# Reshaping a nanobody against a halobacterial cupin

The target, a cupin domain-containing protein from Halobacteria, poses a mixed chemical problem. Its site combines strand backbone, hydrophobic side chains, histidines and acids, so a binder must cover greasy surface without stranding polar groups. All structures and outcomes here are computed, so every verdict on binding is a prediction rather than a measurement.

Target sequence: MNTDQDDTQMFDQGIIHVDSGESVTRHVHRYSGETFYGLEGEGEIVVDGEAVPCHADEHLVFIPPGVPHYPRNPDDADGTFRAMFVHSPAIINGDTYTVDEDGNLIDGEK

Starting nanobody: QVQLQESGGGLVQAGGSLRLSCAASERTSSRYMMGWFRQGPGKEREFAAAISSNGGSTYYADSVKGRFTISRDNDKNTVYLQMNSLKPDDTAVYYCAASTYDYVNGSGPPYGFNYWGQGTQVTVSS

Here is the predicted structure of the unmutated complex.
């Protein structure tokens, strides 16, 4: 589906792909909630420091706005981690920032 | 495992055109959203364009919309950035990148670009 770039505001969506032993940088969405549903592998979403399973066809994970999180595929996993994601509302400029493990802002895109 | 190599940079006069290429490892071209970022002198790196793994969705920064076109050729594991109507302000190092987030739709710049090429210099003379 090819979207009209001017009109898609209520959510965005797609698929994450995380190779074994890799993760997405810890971040916070200022305005958007994020939902994950596991599609492949035995990955996890680290939510406020706690690893929450996001395994294929088993788990649905929701992260409220303001909560630090990141997807991760543990280094002992045998394959790729895939999950569907949805941000609601769709990510806008200024929504997403990186934080350290104590929740303090660190240098990165603002 | 993810490997990205840019080429096609150079010196071009304002109003001219240039096409950048990014050779990607085979798994990258079929699995990841691909994008181009740029960093001008004294500026922070900024998003320019992105294309979904199947080519069904494209995203552009407002500063390049209508002048730049991102495309991909999955048979060659290559992503292109066609840059037309170039301006001196387009002078930058251009980076190819791949995102763990493969967006179907969205309003702003896609997130999750964790893999980067080495960059290729584009210089637009006035």
């Amino acid at each position: 589906m090819n979207t009209d770039q001017d009109d898609t505001q209520m959510f965005d969506q797609g698929i994450i792909h995380v190779d074994s032993g890799e993760s997405v940088t810890r971040h916070v969405h200022r305005y958007s909630g994020e939902t994950f549903y596991g599609l492949e592998g035995e990955g996890e979403i680290v939510v406020d420091g706690e690893a929450v399973p996001c395994h294929a066809d088993e788990h649905l994970v929701f992260i409220p706005p303001g909560v630090p999180h990141y997807p991760r595929n543990p280094d002992d996993a045998d394959g790729t981690f895939r999950a569907m994601f949805v941000h609601s509302p769709a990510i806008i400029n200024g929504d997403t920032y990186t934080v350290d493990e104590d929740g303090n802002l660190i240098d990165g895109e603002k | 495992q993810v490997q990205l190599q840019e080429s096609g940079g150079g010196l071009v006069q304002a109003g001219g055109s240039l096409r950048l290429s990014c050779a990607a490892s085979e798994r990258t071209s079929s699995r990841y959203m691909m994008g181009w970022f740029r960093q001008g002198p004294g500026k922070e790196r900024e998003f320019a364009a992105a294309i979904s793994s199947n080519g069904g969705s494209t995203y552009y920064a407002d500063s390049v919309k209508g002048r730049f076109t991102i495309s991909r050729d999955n048979d060659k594991n290559t992503v292109y950035l066609q840059m037309n109507s170039l301006k001196p302000d387009d002078t930058a190092v251009y980076y190819c990148a791949a995102s763990t987030y493969d967006y179907v739709n969205g309003s702003g710049p896609p997130y999750g670009f964790n893999y980067w090429g080495q960059g290729t210099q584009v210089t637009v003379s006035s």

Numbering is sequential along each chain, with no antibody scheme. At the start, the binder's CDR3 pairs its backbone with target Gln13, Ile15 and His17, while Tyr32 in CDR1 hydrogen-bonds to target Asp19. Each design modifies the working design, meaning the best so far. Substitutions are always in the binder, and in CDR3 unless noted.

## 1. V104W and G106N

Binder Val104 packs against target Gln13 and pairs with its backbone, while Gly106 grazes target Thr8 and Asp12. When you put V104W and G106N into the binder, predicted affinity falls sharply. No reliable pose emerges. Added bulk or lost glycine flexibility may disrupt the loop, and both substitutions are dropped.

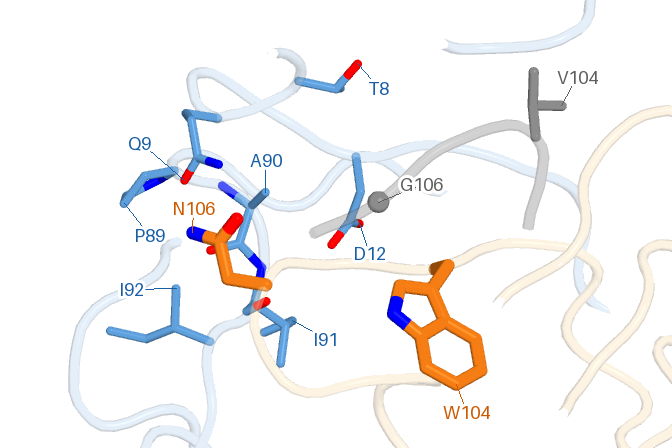
V104W and G106N laid onto the earlier pose near target Asp12 and Ile91, with old side chains gray, new ones orange and target residues blue. Each close-up shows one of several predicted models, with close polar atoms joined by dashes; some don't hold up in repeat predictions, and the text doesn't count them.

## 2. R31Y, G56P, S57W and N105R

Binder Arg31 (CDR1) brushes target His17 and Asp19, and Gly56 and Ser57 (CDR2) brush target Met1. Binder Asn105 hydrogen-bonds to target Phe11 and Gln13. The predicted effect of these substitutions is detrimental.

Binder Arg105 gains a salt bridge to target Asp6 and Tyr31 packs on target His17, but the CDR2 replacements find no lasting partner. The contacts reveal no clear culprit, and the working design stays.

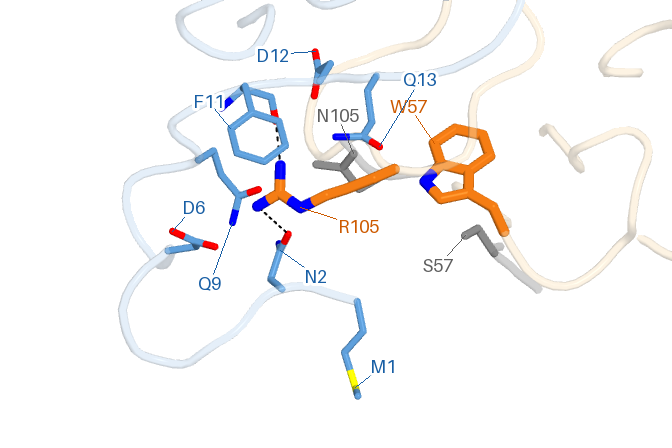
N105R and S57W with target Met1, Asp6, Phe11 and Gln13.

## 3. T100S

Binder Thr100 pairs with the backbone of target His17 and packs against target His17 and Val24. The predicted effect of T100S is stronger binding, and it enters the working design.

Serine gives up that packing but keeps the pairing and adds a hydrogen bond to the target His17 backbone. Removing the methyl group probably lets the hydroxyl turn toward the strand.

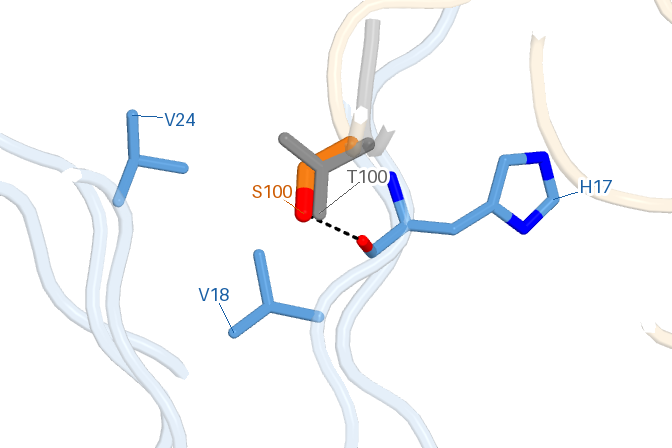
T100S beside target His17, Val18 and Val24.

## 4. S107N

Binder Ser107 lightly touches target Gln9 and Ile91. With S107N, the binder is predicted to perform like the working design. Asparagine skims more of the target without gripping it, which may explain the tie, and is not retained.

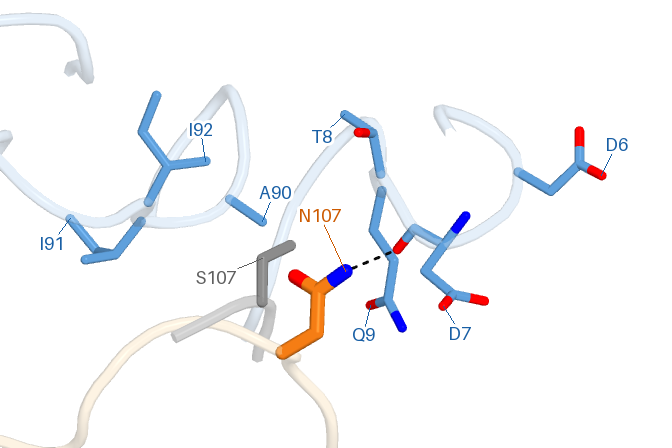
S107N near target Thr8, Gln9, Ala90 and Ile91.

## 5. N105D and P109W

Binder Asn105 hydrogen-bonds to the backbone of target Phe11 and Gln13, while Pro109 hardly reaches target Asn93. The complex bearing N105D and P109W is predicted to be tighter, and both are carried forward.

Binder Asp105 only grazes target Gln13, but Trp109 packs against target Ile91, Ile92 and Asn93 and pairs with the backbone of that Ile91. Unlike proline, tryptophan offers a backbone NH and a broad ring. That plausibly explains the gain, although neither substitution is tested alone.

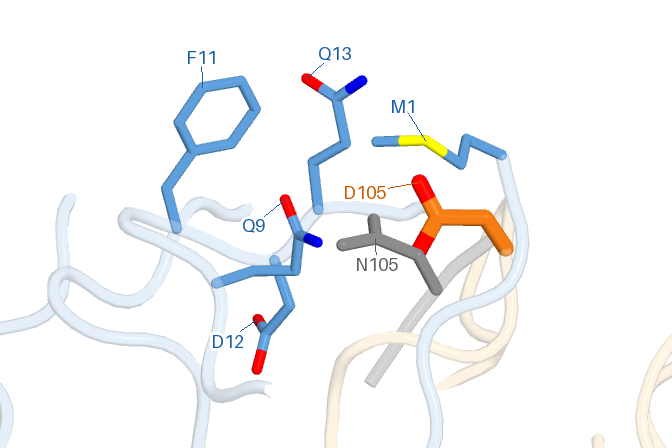
N105D near target Phe11, Asp12 and Gln13.

## 6. D105W, G108R, G112R and F113N

Binder Asp105, Gly108 and Phe113 make glancing contacts, and the Gly112 backbone hydrogen-bonds to target Glu109. With all four substitutions in place, predicted affinity drops steeply, so none is kept.

Each newcomer finds a contact, including binder Arg108 with target Ile91. However, the pose shifts, and binder Tyr101 stops packing against target Glu34, Phe36 and Pro71. Peripheral gains apparently cannot repay a loosened core.

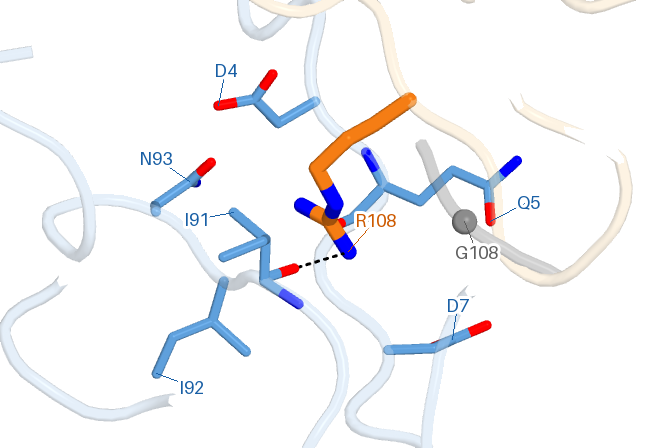
G108R near target Ile91, Ile92 and Asn93, with the old binder laid onto the new pose.

## 7. Y111W

Binder Tyr111 lies against target His27, His29, His87, Ile91 and Thr96, hydrogen-bonding to His29 and His87. The modelled effect of Y111W on binding is unfavorable.

Tryptophan still packs against the histidines but loses both hydrogen bonds. The cluster seems to need a well-placed hydroxyl more than a larger ring, and tyrosine stays.

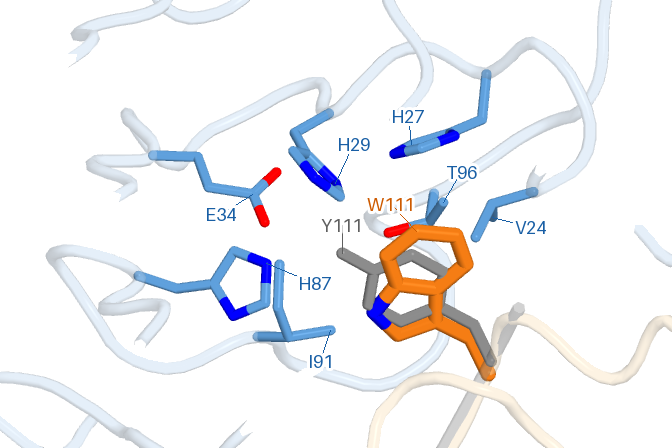
Y111W among target His27, His29, His87 and Thr96.

## 8. S100E and F113Y

Binder Ser100 hydrogen-bonds to the target His17 backbone, and Phe113 brushes target Glu109 and Lys110. S100E with F113Y is expected to weaken binding, and the pair is set aside.

Binder Glu100 packs on target Val24 but loses the strand bonds, and Tyr113 holds no contact. The pose moves, separating binder Tyr32 from target His17 and Asp19. Glutamate may be too long to fit beside the strand.

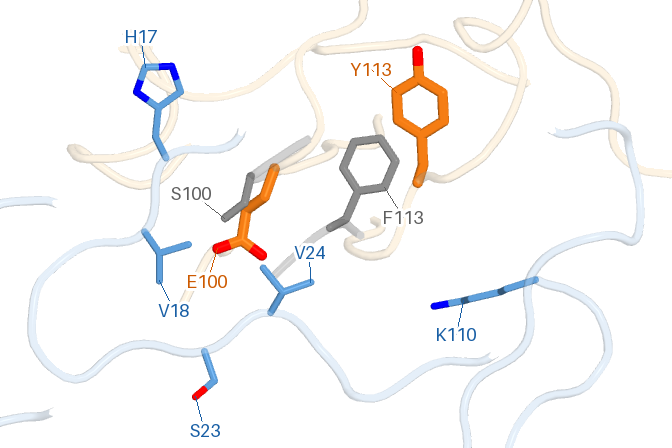
S100E and F113Y with target His17, Val24 and Lys110.

## 9. S57G

Binder Ser57, in CDR2, has no persistent target contact. The S57G binder is expected to match the working design. Glycine makes no contact either, suggesting that this position contributes little, and serine remains.

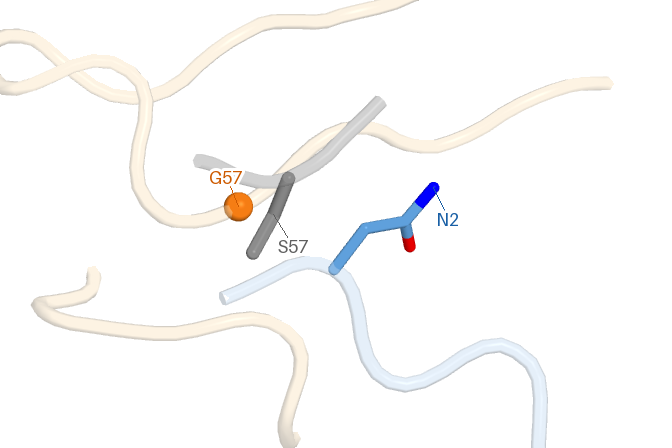
S57G near target Asn2.

## 10. S100F, D102L, V104Q and F113D

Binder Ser100, Asp102 and Val104 pair with target His17, Ile15 and Gln13 respectively, while Phe113 sits at the fringe. The complex bearing these substitutions is predicted to be far looser, and they are discarded.

The binder has no dependable pose. Changing so much of the paired segment may unseat it, but blame cannot be assigned to one substitution.

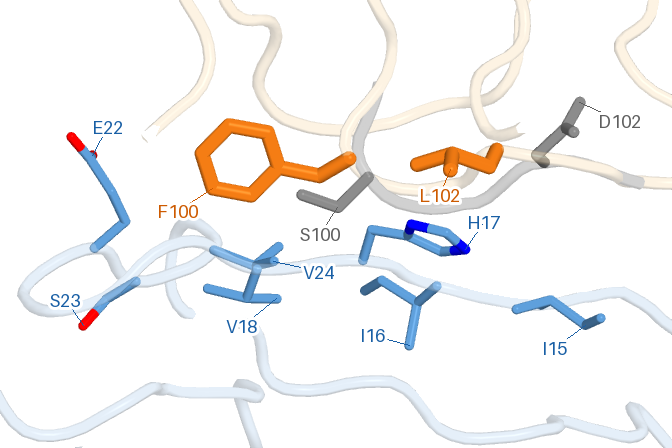
S100F and D102L near target Ile15, His17 and Val24.

## 11. S99L, Y103W, V104G and F113K

Binder Tyr103 packs against target Asp12 and Phe85, and Val104 against target Gln13 and Gly14. Binder Ser99 and Phe113 touch little or nothing. When these substitutions go in, predicted affinity falls a long way.

No trustworthy pose remains to explain why, though crowding by the larger side chains is possible. The working design is unchanged.

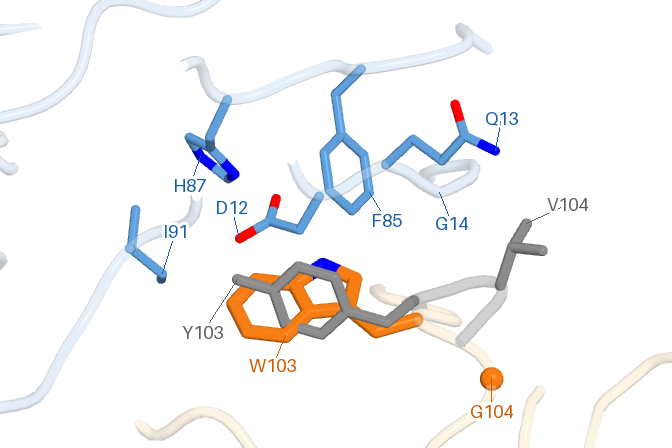
Y103W and V104G near target Asp12, Gln13, Phe85 and His87.

## 12. Y103F, V104G, S107N and Y115N

Binder Tyr103 and Val104 sit as before, Ser107 packs on target Gln9 and Asp12, and Tyr115 rests on target Glu22. The predicted effect is favorable, and all four substitutions join the working design.

Binder Phe103 adds packing against target His87, Gly104 preserves the backbone pairing, and Asn115 loses contact. Binder Asn107 hydrogen-bonds to target Gln9 and the Phe11 backbone, while binder Asp105 and Gly108 gain bonds nearby. Asparagine at 107 was neutral alone, so a more flexible loop may now position it better. The credit belongs to the group.

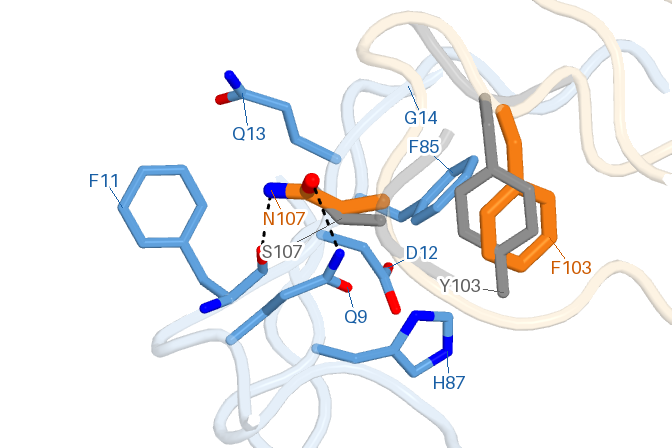
Y103F and S107N with target Gln9, Phe11, Phe85 and His87.

## 13. Y101F and F103V

Binder Tyr101 nestles among target Ile16, Val24, Phe36, Pro71 and Phe85 and hydrogen-bonds to target Glu34. Binder Phe103 covers target Asp12, Phe85 and His87. The predicted effect of Y101F with F103V is much weaker binding, so neither is kept.

Binder Phe101 retains most of the packing but cannot bond to the acid, and Val103 scarcely reaches the target. Both losses probably matter, though their shares are unknown.

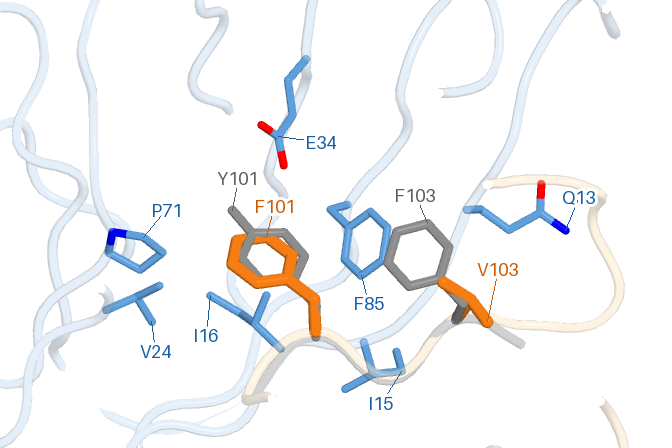
Y101F and F103V with target Ile16, Glu34, Pro71 and Phe85.

## 14. D102S and D105G

Binder Asp102 pairs with the backbone of target Ile15, and Asp105 hydrogen-bonds to that of target Gln13. With D102S and D105G, the binder is predicted to fall far short of the working design, which stands.

Binder Ser102 keeps the pairing, but Gly105 loses contact. Binder Tyr32 slips off target His17, and binder Glu26 approaches the like-charged target Asp19. The aspartates may help position the loops.

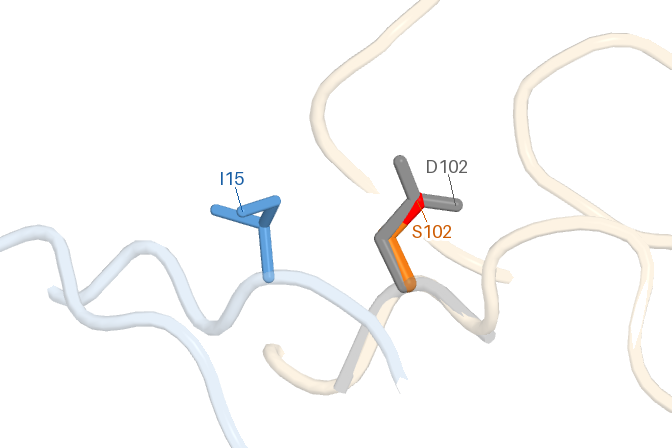
D102S beside target Ile15.

## 15. D102L

Binder Asp102 holds target Ile15 through backbone alone. The complex bearing only D102L is expected to be much looser, and aspartate stays.

Leucine preserves the pairing, yet binder Tyr32 loses target His17 and Asp19, and binder Tyr101 stops packing on target Glu34. A new salt bridge from binder Arg31 to target Asp19 does not compensate. As in design 14, the damage appears elsewhere, suggesting that Asp102 organizes the binder's own loops.

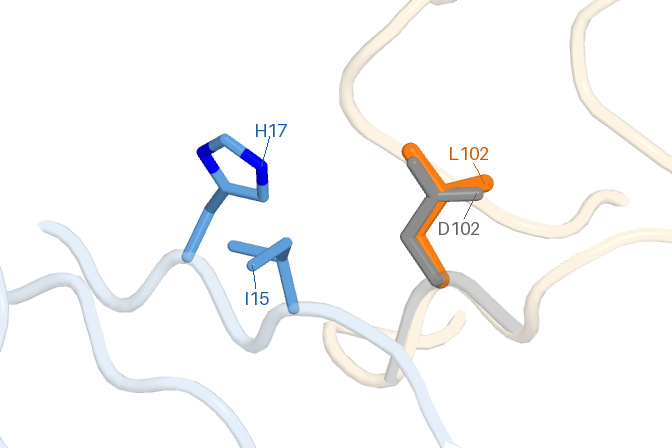
D102L beside target Ile15 and His17.

## 16. F103L

Binder Phe103 packs against target Asp12, Phe85 and His87. When you put F103L into the binder, predicted affinity falls, so phenylalanine is retained.

Leucine misses target His87, and binder Asp105 loses its bond to target Gln13. A flat ring probably spans this surface better than a branched chain.

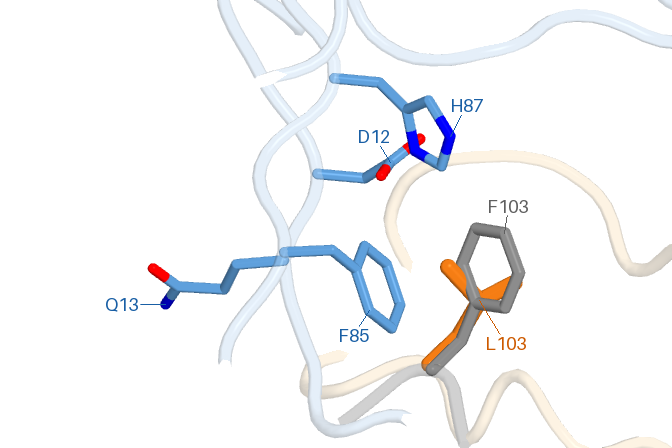
F103L with target Asp12, Gln13, Phe85 and His87.

## What this target wants

The best overall is design 12, predicted to bind far better than the start, with a confidently modelled interface. It carries T100S, Y103F, V104G, N105D, S107N, P109W and Y115N.

Final nanobody: QVQLQESGGGLVQAGGSLRLSCAASERTSSRYMMGWFRQGPGKEREFAAAISSNGGSTYYADSVKGRFTISRDNDKNTVYLQMNSLKPDDTAVYYCAASSYDFGDGNGWPYGFNNWGQGTQVTVSS

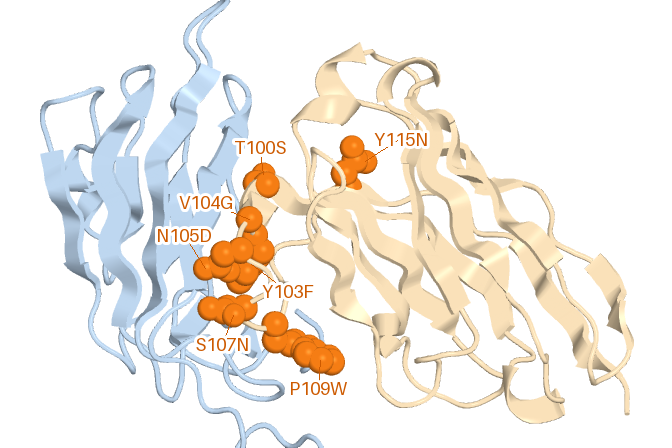
The final complex, with the target pale blue, the binder pale orange and side chains that differ from the start as orange spheres.

The predictions favor a CDR3 that pairs with target His17, Ile15 and Gln13 through binder positions 100, 102 and 104. That segment does best with a small serine at 100, aspartate at 102, and glycine or valine at 104. Between them, binder Tyr101 fills a hydrophobic pocket and bonds to target Glu34, while a phenyl ring at 103 covers target Phe85 and His87.

Binder Tyr111 supplies a hydroxyl for target His29 and His87, and binder Tyr32 holds target Asp19. Tryptophan at binder position 109 and the polar Asp105 and Asn107 also fit, though each succeeds only in combination.

The predictions argue against bulk at binder position 100, replacing Asp102, aliphatic side chains at 103, and removing the hydroxyl at 101 or 111. They also discourage pursuing peripheral contacts at the expense of the central packing.